Shaping an antibody against a BrnT family toxin

A histidine, its ring able both to pack and to hydrogen-bond, sat on a strand of our target, the BrnT family toxin from Polynucleobacter tropicus. It shared the binding site with a cluster of phenylalanines, an acidic loop and a basic helix. All structures and outcomes here came from a structural model, so they are plausible predictions that nobody has verified.

The toxin's sequence was: MDFEWDLAKSNACRNSRNFDFAYVIAIFVDPTLLVEHDQRWDYGEERFRALGIVEGKVYVVVFTRRDKAIRIISARRANGMEVKRYEKNSSSQR

We began with this antibody Fv: VH: EVQLVESGGGLVKPGGSLRLSCAASGYNIENYAVHWVRQAPGKGLEWIGYILEFLGKTHYNEKFKTRFTISVDKAKNSAYLQMNSLRAEDTAVYYCTRLTRGKTLTMYWGQGTLVTVSS VL: DIQMTQSPSSLSASVGDRVTITCRASEDISNKLAWYQQKPGKVPKLLIYDATSLKTGVPSRFSGTGSGTDYTLTISSLQPEDVATYFCQQLYSYPWTFGQGTKLEIK

Folding the sequences together gives this model.
């Protein structure tokens, strides 16, 4: 599974949020990863939203399918409501 | 043109198994989530689960997760719903759907396939 | 699981009437709600998504309002072709759940 991203976006994430895309793609090995359709305005291409855990913290990653790669669009820490939704899903997916 | 066509429904005895098919045309099924939904006669809709093949991700309604399995055959551009240990309450029309979110929300539905579970 | 409760279960109205159907979620679903129309023997048709957004090609007499747990579908002037069963769906969290439906008939 190959990943790609805009380097400038990853650097901006690191500067403002103290992690980069290379770190956060570890969520894709989370067996209880919660994948949803992204609800934001978009450019006519399907975007997905993943809630997953890395080192005990839940992250939200927006991504899309590009040929043979997963393209990371944005990443942030999950808020309290998102953490609760992830935890509910994690329990049921056991 | 995007189309989804379900097949494989029929009459099955309680405790039996049945595999439903969802043939996709007009797009590569691997790249979009495929959802299965059912509607019992005279009743509302019930979400079964989805598969997003390019990620290897499935998600099941817990009600079905021990008896139903969703899969994709990329070569046939088709999704499947394997149903085991069927009961009378599983009698329903089964739909496969694709939900796409761009500028608007777009849903594609197949015509449905009827499964009847009866002694 | 988030339970969706529709009211009323059935409704009879005259052409030209304003019709309202309500949908209540057992918890806040943040406007992640869709409304569908289903005619007998047909697949469901999406009318409204994200609680208030009218799907392209759907007549403007249909509208959606609400927030939090309470949502409403309104038909401002009922037409004969609006005879159908209507139901809501929350898309906030898995499992996605649907209302039981409201059967709309003409008097």
């Amino acid at each position: 599974m190959d990943f790609e991203w805009d380097l400038a976006k990853s650097n901006a994430c690191r500067n403002s949020r103290n992690f980069d895309f290379a770190y956060v793609i570890a969520i894709f090995v989370d067996p209880t990863l919660l994948v949803e359709h992204d609800q934001r305005w978009d450019y006519g291409e399907e975007r997905f939203r993943a809630l997953g855990i890395v080192e005990g913290k839940v992250y939200v990653v927006v991504f899309t399918r590009r040929d043979k790669a997963i393209r990371i669009i944005s990443a942030r820490r999950a808020n309290g409501m998102e953490v609760k939704r992830y935890e509910k899903n994690s329990s049921s997916q056991r | 043109e995007v189309q989804l066509v379900e097949s494989g429904g029929g009459l099955v005895k309680p405790g039996g198994s049945l595999r439903l098919s969802c043939a996709a045309s007009g797009y590569n099924i691997e790249n979009y989530a495929v959802h299965w939904v059912r509607q019992a006669p005279g009743k509302g809709l019930e979400w079964i689960g989805y598969i997003l093949e390019f990620l290897g991700k499935t998600h099941y309604n817990e009600k079905f997760k021990t008896r139903f399995t969703i899969s994709v055959d990329k070569a046939k551009n088709s999704a499947y719903l394997q149903m085991n240990s069927l009961r009378a309450e599983d009698t329903a029309v089964y739909y496969c759907t694709r939900l796409t979110r761009g500028k608007t929300l777009t849903m594609y539905w197949g015509q449905g396939t009827l499964v009847t579970v009866s002694s | 699981d988030i339970q969706m409760t529709q009211s009323p279960s059935s409704l009879s109205a005259s052409v030209g009437d304003r019709v309202t159907i309500t949908c209540r979620a057992s918890e806040d679903i943040s406007n992640k709600l869709a409304w569908y129309q289903q005619k007998p023997g047909k697949v469901p048709k999406l009318l409204i998504y994200d609680a208030t957004s009218l799907k392209t090609g759907v007549p403007s007499r249909f509208s959606g309002t609400g927030s939090g747990t309470d949502y409403t579908l309104t038909i401002s002037s009922l037409q004969p072709e609006d005879v159908a069963t209507y139901f809501c769906q929350q898309l906030y969290s898995y499992p996605w759940t649907f209302g039981q439906g409201t059967k709309l008939e003409i008097k």

Numbering runs sequentially along each chain, without an antibody scheme. Antibody residues carry the label VH or VL, and unlabelled residues belong to the toxin. Each step changed the best design so far, which I'll call the incumbent.

The first step was VH L99Y + VL S93D. The leucine had rested against our histidine, His37, and the serine against Arg85. This variant was predicted to bind far more strongly, and it became the incumbent. Both contacts survived, and VL Asp93 added a salt bridge to Lys88 and a hydrogen bond to Asn89. An acid plausibly suited the basic helix, though the tyrosine may have contributed too.

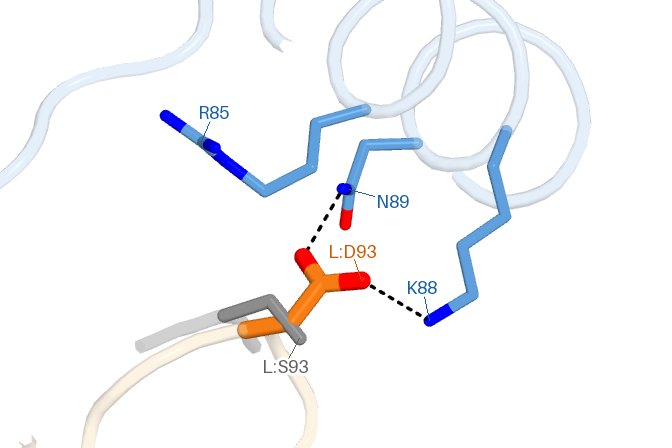
VL S93D beside Arg85, Lys88 and Asn89, with the old side chain gray, the new one orange and the toxin's residues blue. Throughout, dashed lines are the polar contacts of just the one model drawn; the text counts only contacts that most of the models share.

Next came VH F54L + VH L55V. The phenylalanine had nestled among Phe48, Phe63, Arg65 and Ile70, and the leucine against Met1, Phe28 and Phe63. The computed outcome was a steep decline in binding, and the incumbent stayed. The variant could not be placed reliably; perhaps smaller side chains left this greasy patch underfilled.

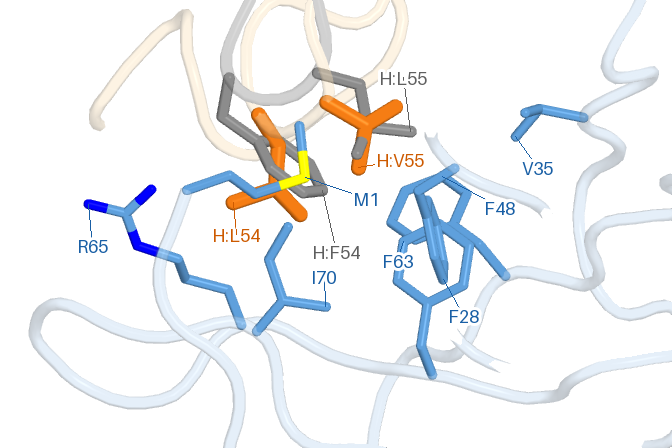
VH F54L + VH L55V among Met1, Phe28, Phe48, Phe63 and Ile70.

Then we had VL K32Y + VL Y94M. The lysine had no lasting partner, while the tyrosine lay against Leu34, hydrogen-bonded to the Val35 backbone and used its own backbone to bond with Lys88. The modelled effect on binding was strongly detrimental, so neither change was kept. No dependable structure emerged, though losing the tyrosine's hold on the strand was a reasonable suspect.

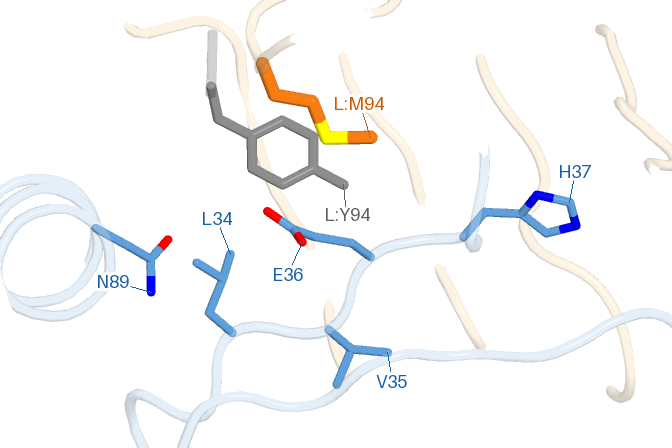
VL Y94M near Leu34, Val35 and His37.

Step four was VH A33G + VH Y99F + VL D93Y. The alanine had grazed His37, the tyrosine had pressed on it, and the aspartate had engaged Arg85, Lys88 and Asn89. Binding was expected to be much weaker than the incumbent's. VL Tyr93 lay along Lys84, Arg85 and Lys88 without the aspartate's polar bonds, VH Phe99 only brushed His37, and VH Gly33 had no stable contact. Loosening at either the helix or the histidine could have been responsible.

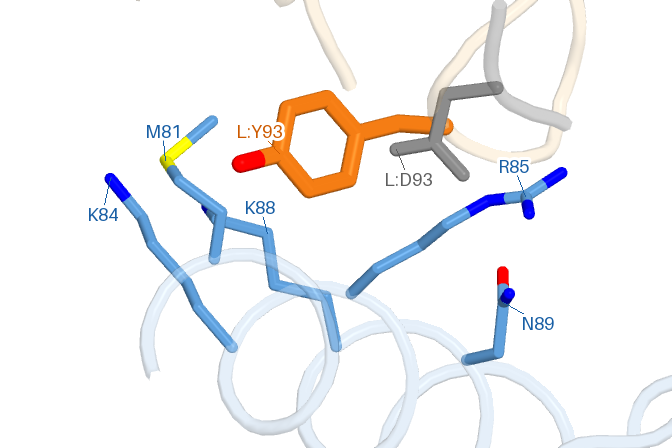
VL D93Y beside Lys84, Arg85, Lys88 and Asn89.

In VH Y50F + VH F54Y + VH H59Y, the old tyrosine had skimmed Val35, the phenylalanine had occupied the greasy patch, and the histidine had leaned on Asn89 and Gln93. Together the changes greatly weakened predicted binding and were dropped. With no trustworthy structure, I could only guess that a hydroxyl was unwelcome in that patch.

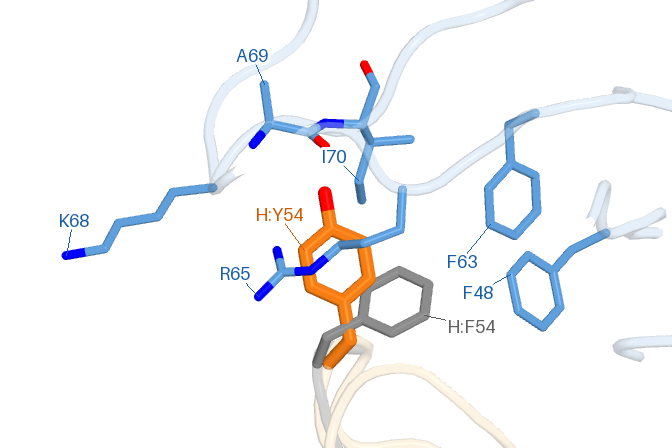
VH F54Y, laid onto the earlier design's pose, near Phe48, Phe63, Arg65 and Ile70.

VH Y50V + VH F54Y + VH K57R changed the same tyrosine and phenylalanine, along with a lysine that had hydrogen-bonded to Gln93 and the Leu33 backbone. Computed binding strength was far lower than the incumbent's. VH Arg57 reached the backbones of Phe28 and Asp30, but VH Val50 found no regular partner, and VH Tyr54 kept only Arg65. The lost aromatic packing probably accounted for part of the fall.

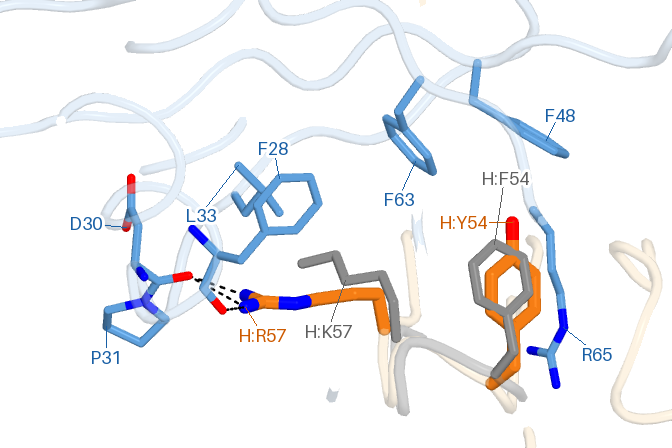
VH K57R + VH F54Y with Phe28, Asp30, Leu33, Phe48, Phe63 and Arg65.

Step seven brought VH Y50L + VH L55D + VH T58Q. The tyrosine and threonine had lightly touched Val35 and Gln93, respectively, while the leucine sat against Met1, Phe28 and Phe63. The variant was predicted to bind far less strongly and was set aside. Its placement was uncertain, but burying a carboxylate among nonpolar residues would likely have been costly.

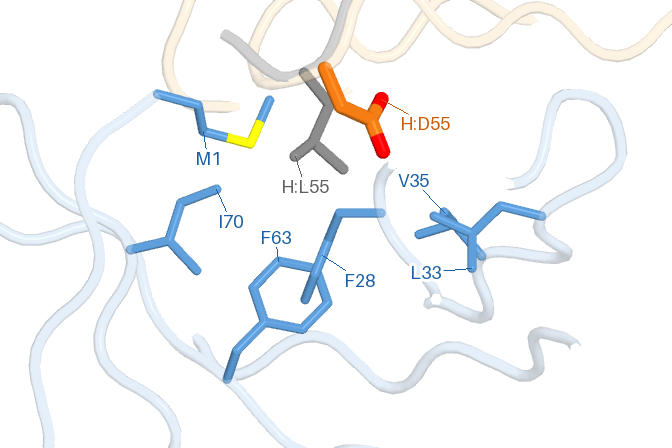
VH L55D, laid onto the earlier design's pose, near Met1, Phe28 and Phe63.

The next pair was VH Y50T + VH G102Q, replacing the tyrosine near Val35 and a glycine that had brushed Arg40 and Trp41. The outcome was a large decline in modelled binding, so the incumbent remained. There were no reliable contacts to explain why.

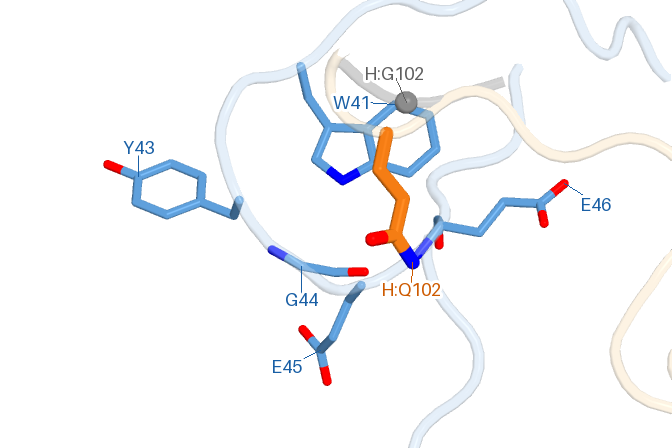
VH G102Q, laid onto the earlier design's pose, beside Trp41, Tyr43, Gly44, Glu45 and Glu46.

With VH E30Q + VH N31R we came to Arg65, which had formed a salt bridge with the glutamate and a hydrogen bond with the asparagine. The predicted effect on binding was detrimental, and the pair was discarded. VH Gln30 hardly reached Arg65, and VH Arg31 put a positive charge beside it. Poorer charge matching apparently outweighed new bonds from VL to Arg85.

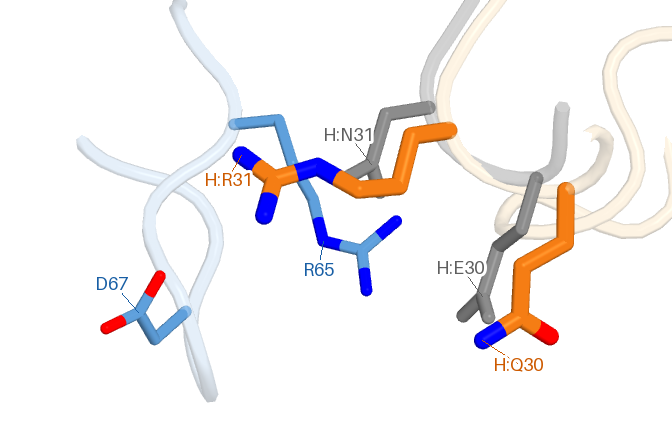
VH E30Q + VH N31R near Arg65 and Asp67.

Step ten, VH F54L + VH R101H, changed the phenylalanine in the greasy patch and an arginine that had lain against His37 and Gln39. Expected binding was much weaker than the incumbent's. No convincing arrangement was found, but a repeated loss involving VH F54L suggested that the ring mattered.

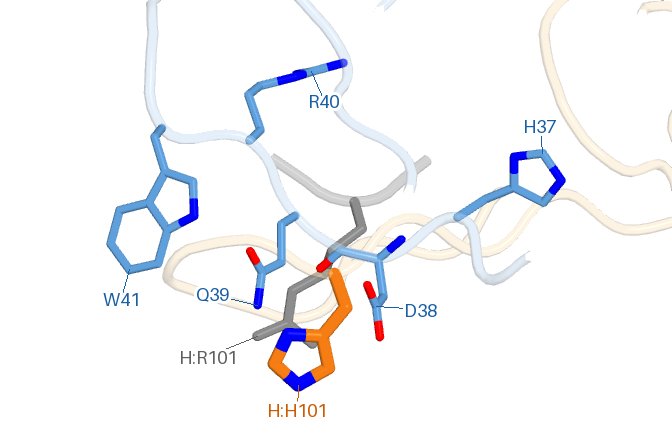
VH R101H beside His37, Asp38 and Gln39.

VH Y32F + VH T100N concerned Glu46, which the tyrosine had rested on and the threonine had just reached. These changes left predicted binding about as it was, and the incumbent stayed. Both new residues made similar contacts, so the tyrosine's hydroxyl seemed dispensable.

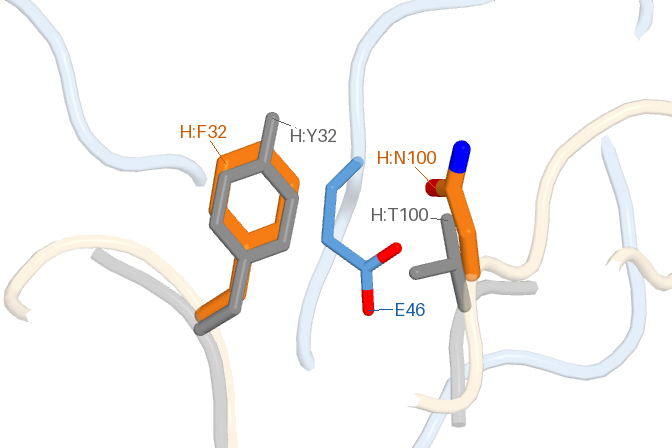
VH Y32F + VH T100N around Glu46.

Then came VH R101N + VH G102S + VL Y49Q. The arginine had contacted His37 and Gln39, the glycine had grazed Arg40 and Trp41, and the tyrosine had no consistent partner. Computed binding strength was higher than the incumbent's, and all three changes were carried forward. VH Asn101 hydrogen-bonded to Gln39 and the Asp38 backbone, VH Ser102 to Asp42, and the unchanged VH Thr100 to Glu46, while VL Gln49 remained unengaged. Small polar groups may have fitted this acidic loop more closely.

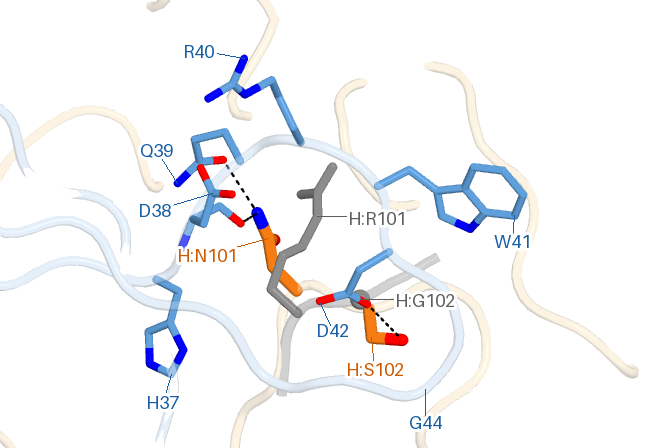
VH R101N + VH G102S along Asp38, Gln39, Arg40, Trp41 and Asp42.

Step thirteen was VH Y32W + VL D93F, replacing the tyrosine on Glu46 and the aspartate bonded to Lys88 and Asn89. The variant was predicted to bind much less strongly and was not kept. VH Trp32 still met Glu46, while VL Phe93 lay against Arg85 and Lys88 without polar bonds. As in step four, VL Glu27 picked up a salt bridge to Lys88, which apparently did not compensate.

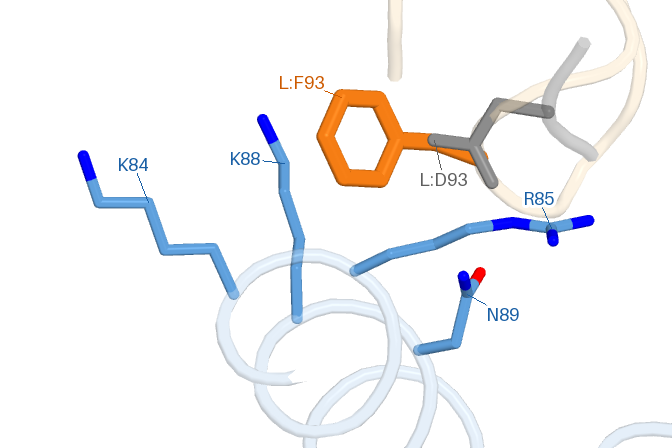
VL D93F beside Lys84, Arg85, Lys88 and Asn89.

Next, VH E30Q + VH Y32N + VH Y99Q replaced partners of Arg65, Glu46 and His37, respectively. The computed outcome was a sharp decline in binding, leaving the incumbent in place. VH Asn32 hydrogen-bonded to Glu46 and VH Gln99 still met His37, but the Arg65 salt bridge vanished, as did a hydrogen bond from VH His35 to His37. Several losses probably added up.

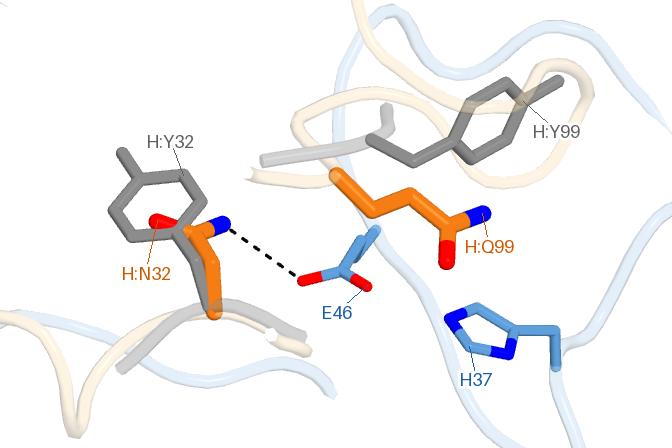
VH Y99Q + VH Y32N near His37 and Glu46, with the old binder laid onto the new pose.

In VH Y32H + VL K32G + VL Y92R, the old residues had leaned on Glu46, Gln39 and Arg85, in that order. The modelled effect on binding was roughly neutral, and the incumbent stayed. VH His32 gained a hydrogen bond to Glu46, VL Gly32 scarcely reached Gln39, and VL Arg92 brought like charge near Arg85. Gains and losses may have cancelled, or each may have been small.

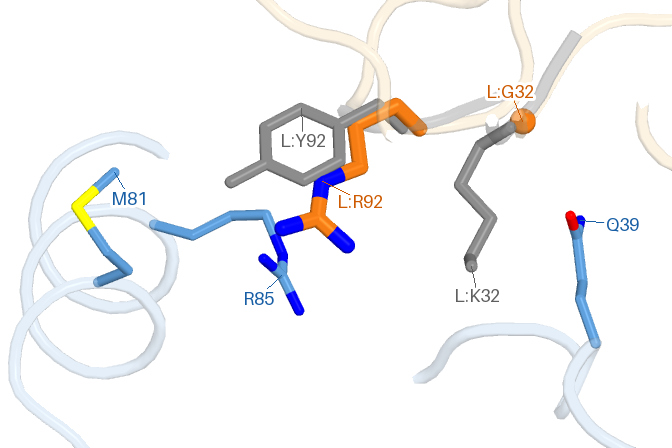
VL Y92R + VL K32G near Gln39, Met81 and Arg85.

Step sixteen was VH R98N + VH T100S. The arginine had made no sustained contact, and the threonine had hydrogen-bonded to Glu46. Binding was expected to be stronger than the incumbent's, and both changes were kept. VH Asn98 merely brushed His37, as VH Ser100 did Glu46, which explained little. Their neighbours shifted, however: VH Asn101 traded Asp38 for a bond from its backbone to Glu46, the VH Tyr99 backbone bonded to Gln39, and VH Ser102 met Glu45. The antibody's loop may have settled into a better shape.

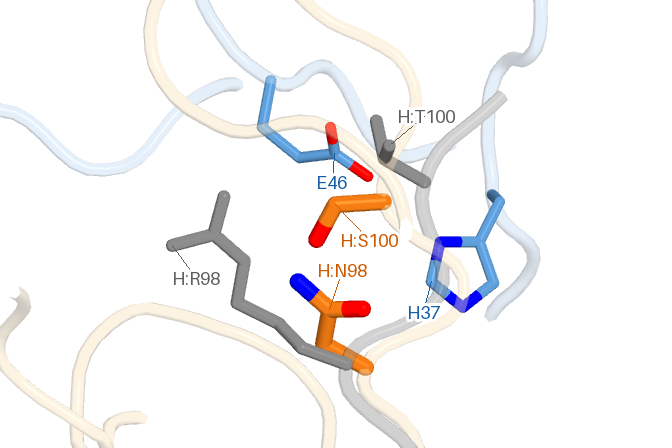
VH R98N + VH T100S near His37 and Glu46.

That design was the best overall, predicted to bind far better than the start. It carried VH R98N + VH L99Y + VH T100S + VH R101N + VH G102S + VL Y49Q + VL S93D.

Its sequence was: VH: EVQLVESGGGLVKPGGSLRLSCAASGYNIENYAVHWVRQAPGKGLEWIGYILEFLGKTHYNEKFKTRFTISVDKAKNSAYLQMNSLRAEDTAVYYCTNYSNSKTLTMYWGQGTLVTVSS VL: DIQMTQSPSSLSASVGDRVTITCRASEDISNKLAWYQQKPGKVPKLLIQDATSLKTGVPSRFSGTGSGTDYTLTISSLQPEDVATYFCQQLYDYPWTFGQGTKLEIK

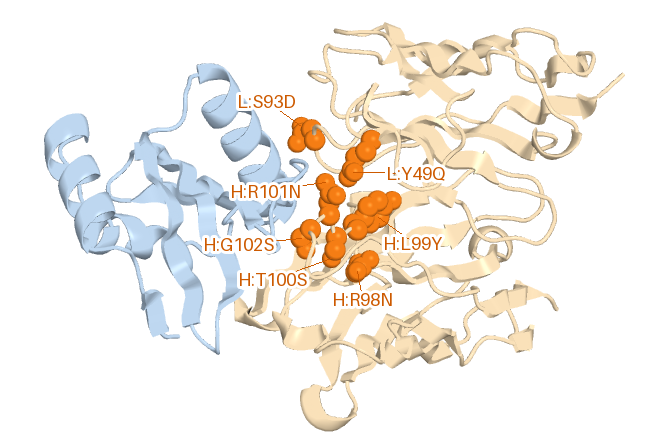
The whole final complex, with the toxin pale blue, the antibody pale orange and side chains that differ from the start as orange spheres.

So what did this toxin want? Because changes always came in groups, each lesson was an inference. The predictions favored VH Phe54 and VH Leu55 filling the nonpolar patch around Phe28, Phe48 and Phe63, with VH Tyr99 against His37 and VH Tyr50 and VL Tyr94 bonding to the Val35 backbone. They favored acids at VH Glu30 and VL Asp93, opposite Arg65 and Lys88, and small polar residues at VH positions 98 and 100 to 102, near His37 and the acidic loop. VH position 32 seemed to accept tyrosine, phenylalanine or histidine.

The predictions argued against shrinking the side chains in the nonpolar patch or making them polar, replacing the tyrosines along the strand, trading VL Asp93 for an aromatic ring, and facing Arg65 with a positive charge in place of a negative one.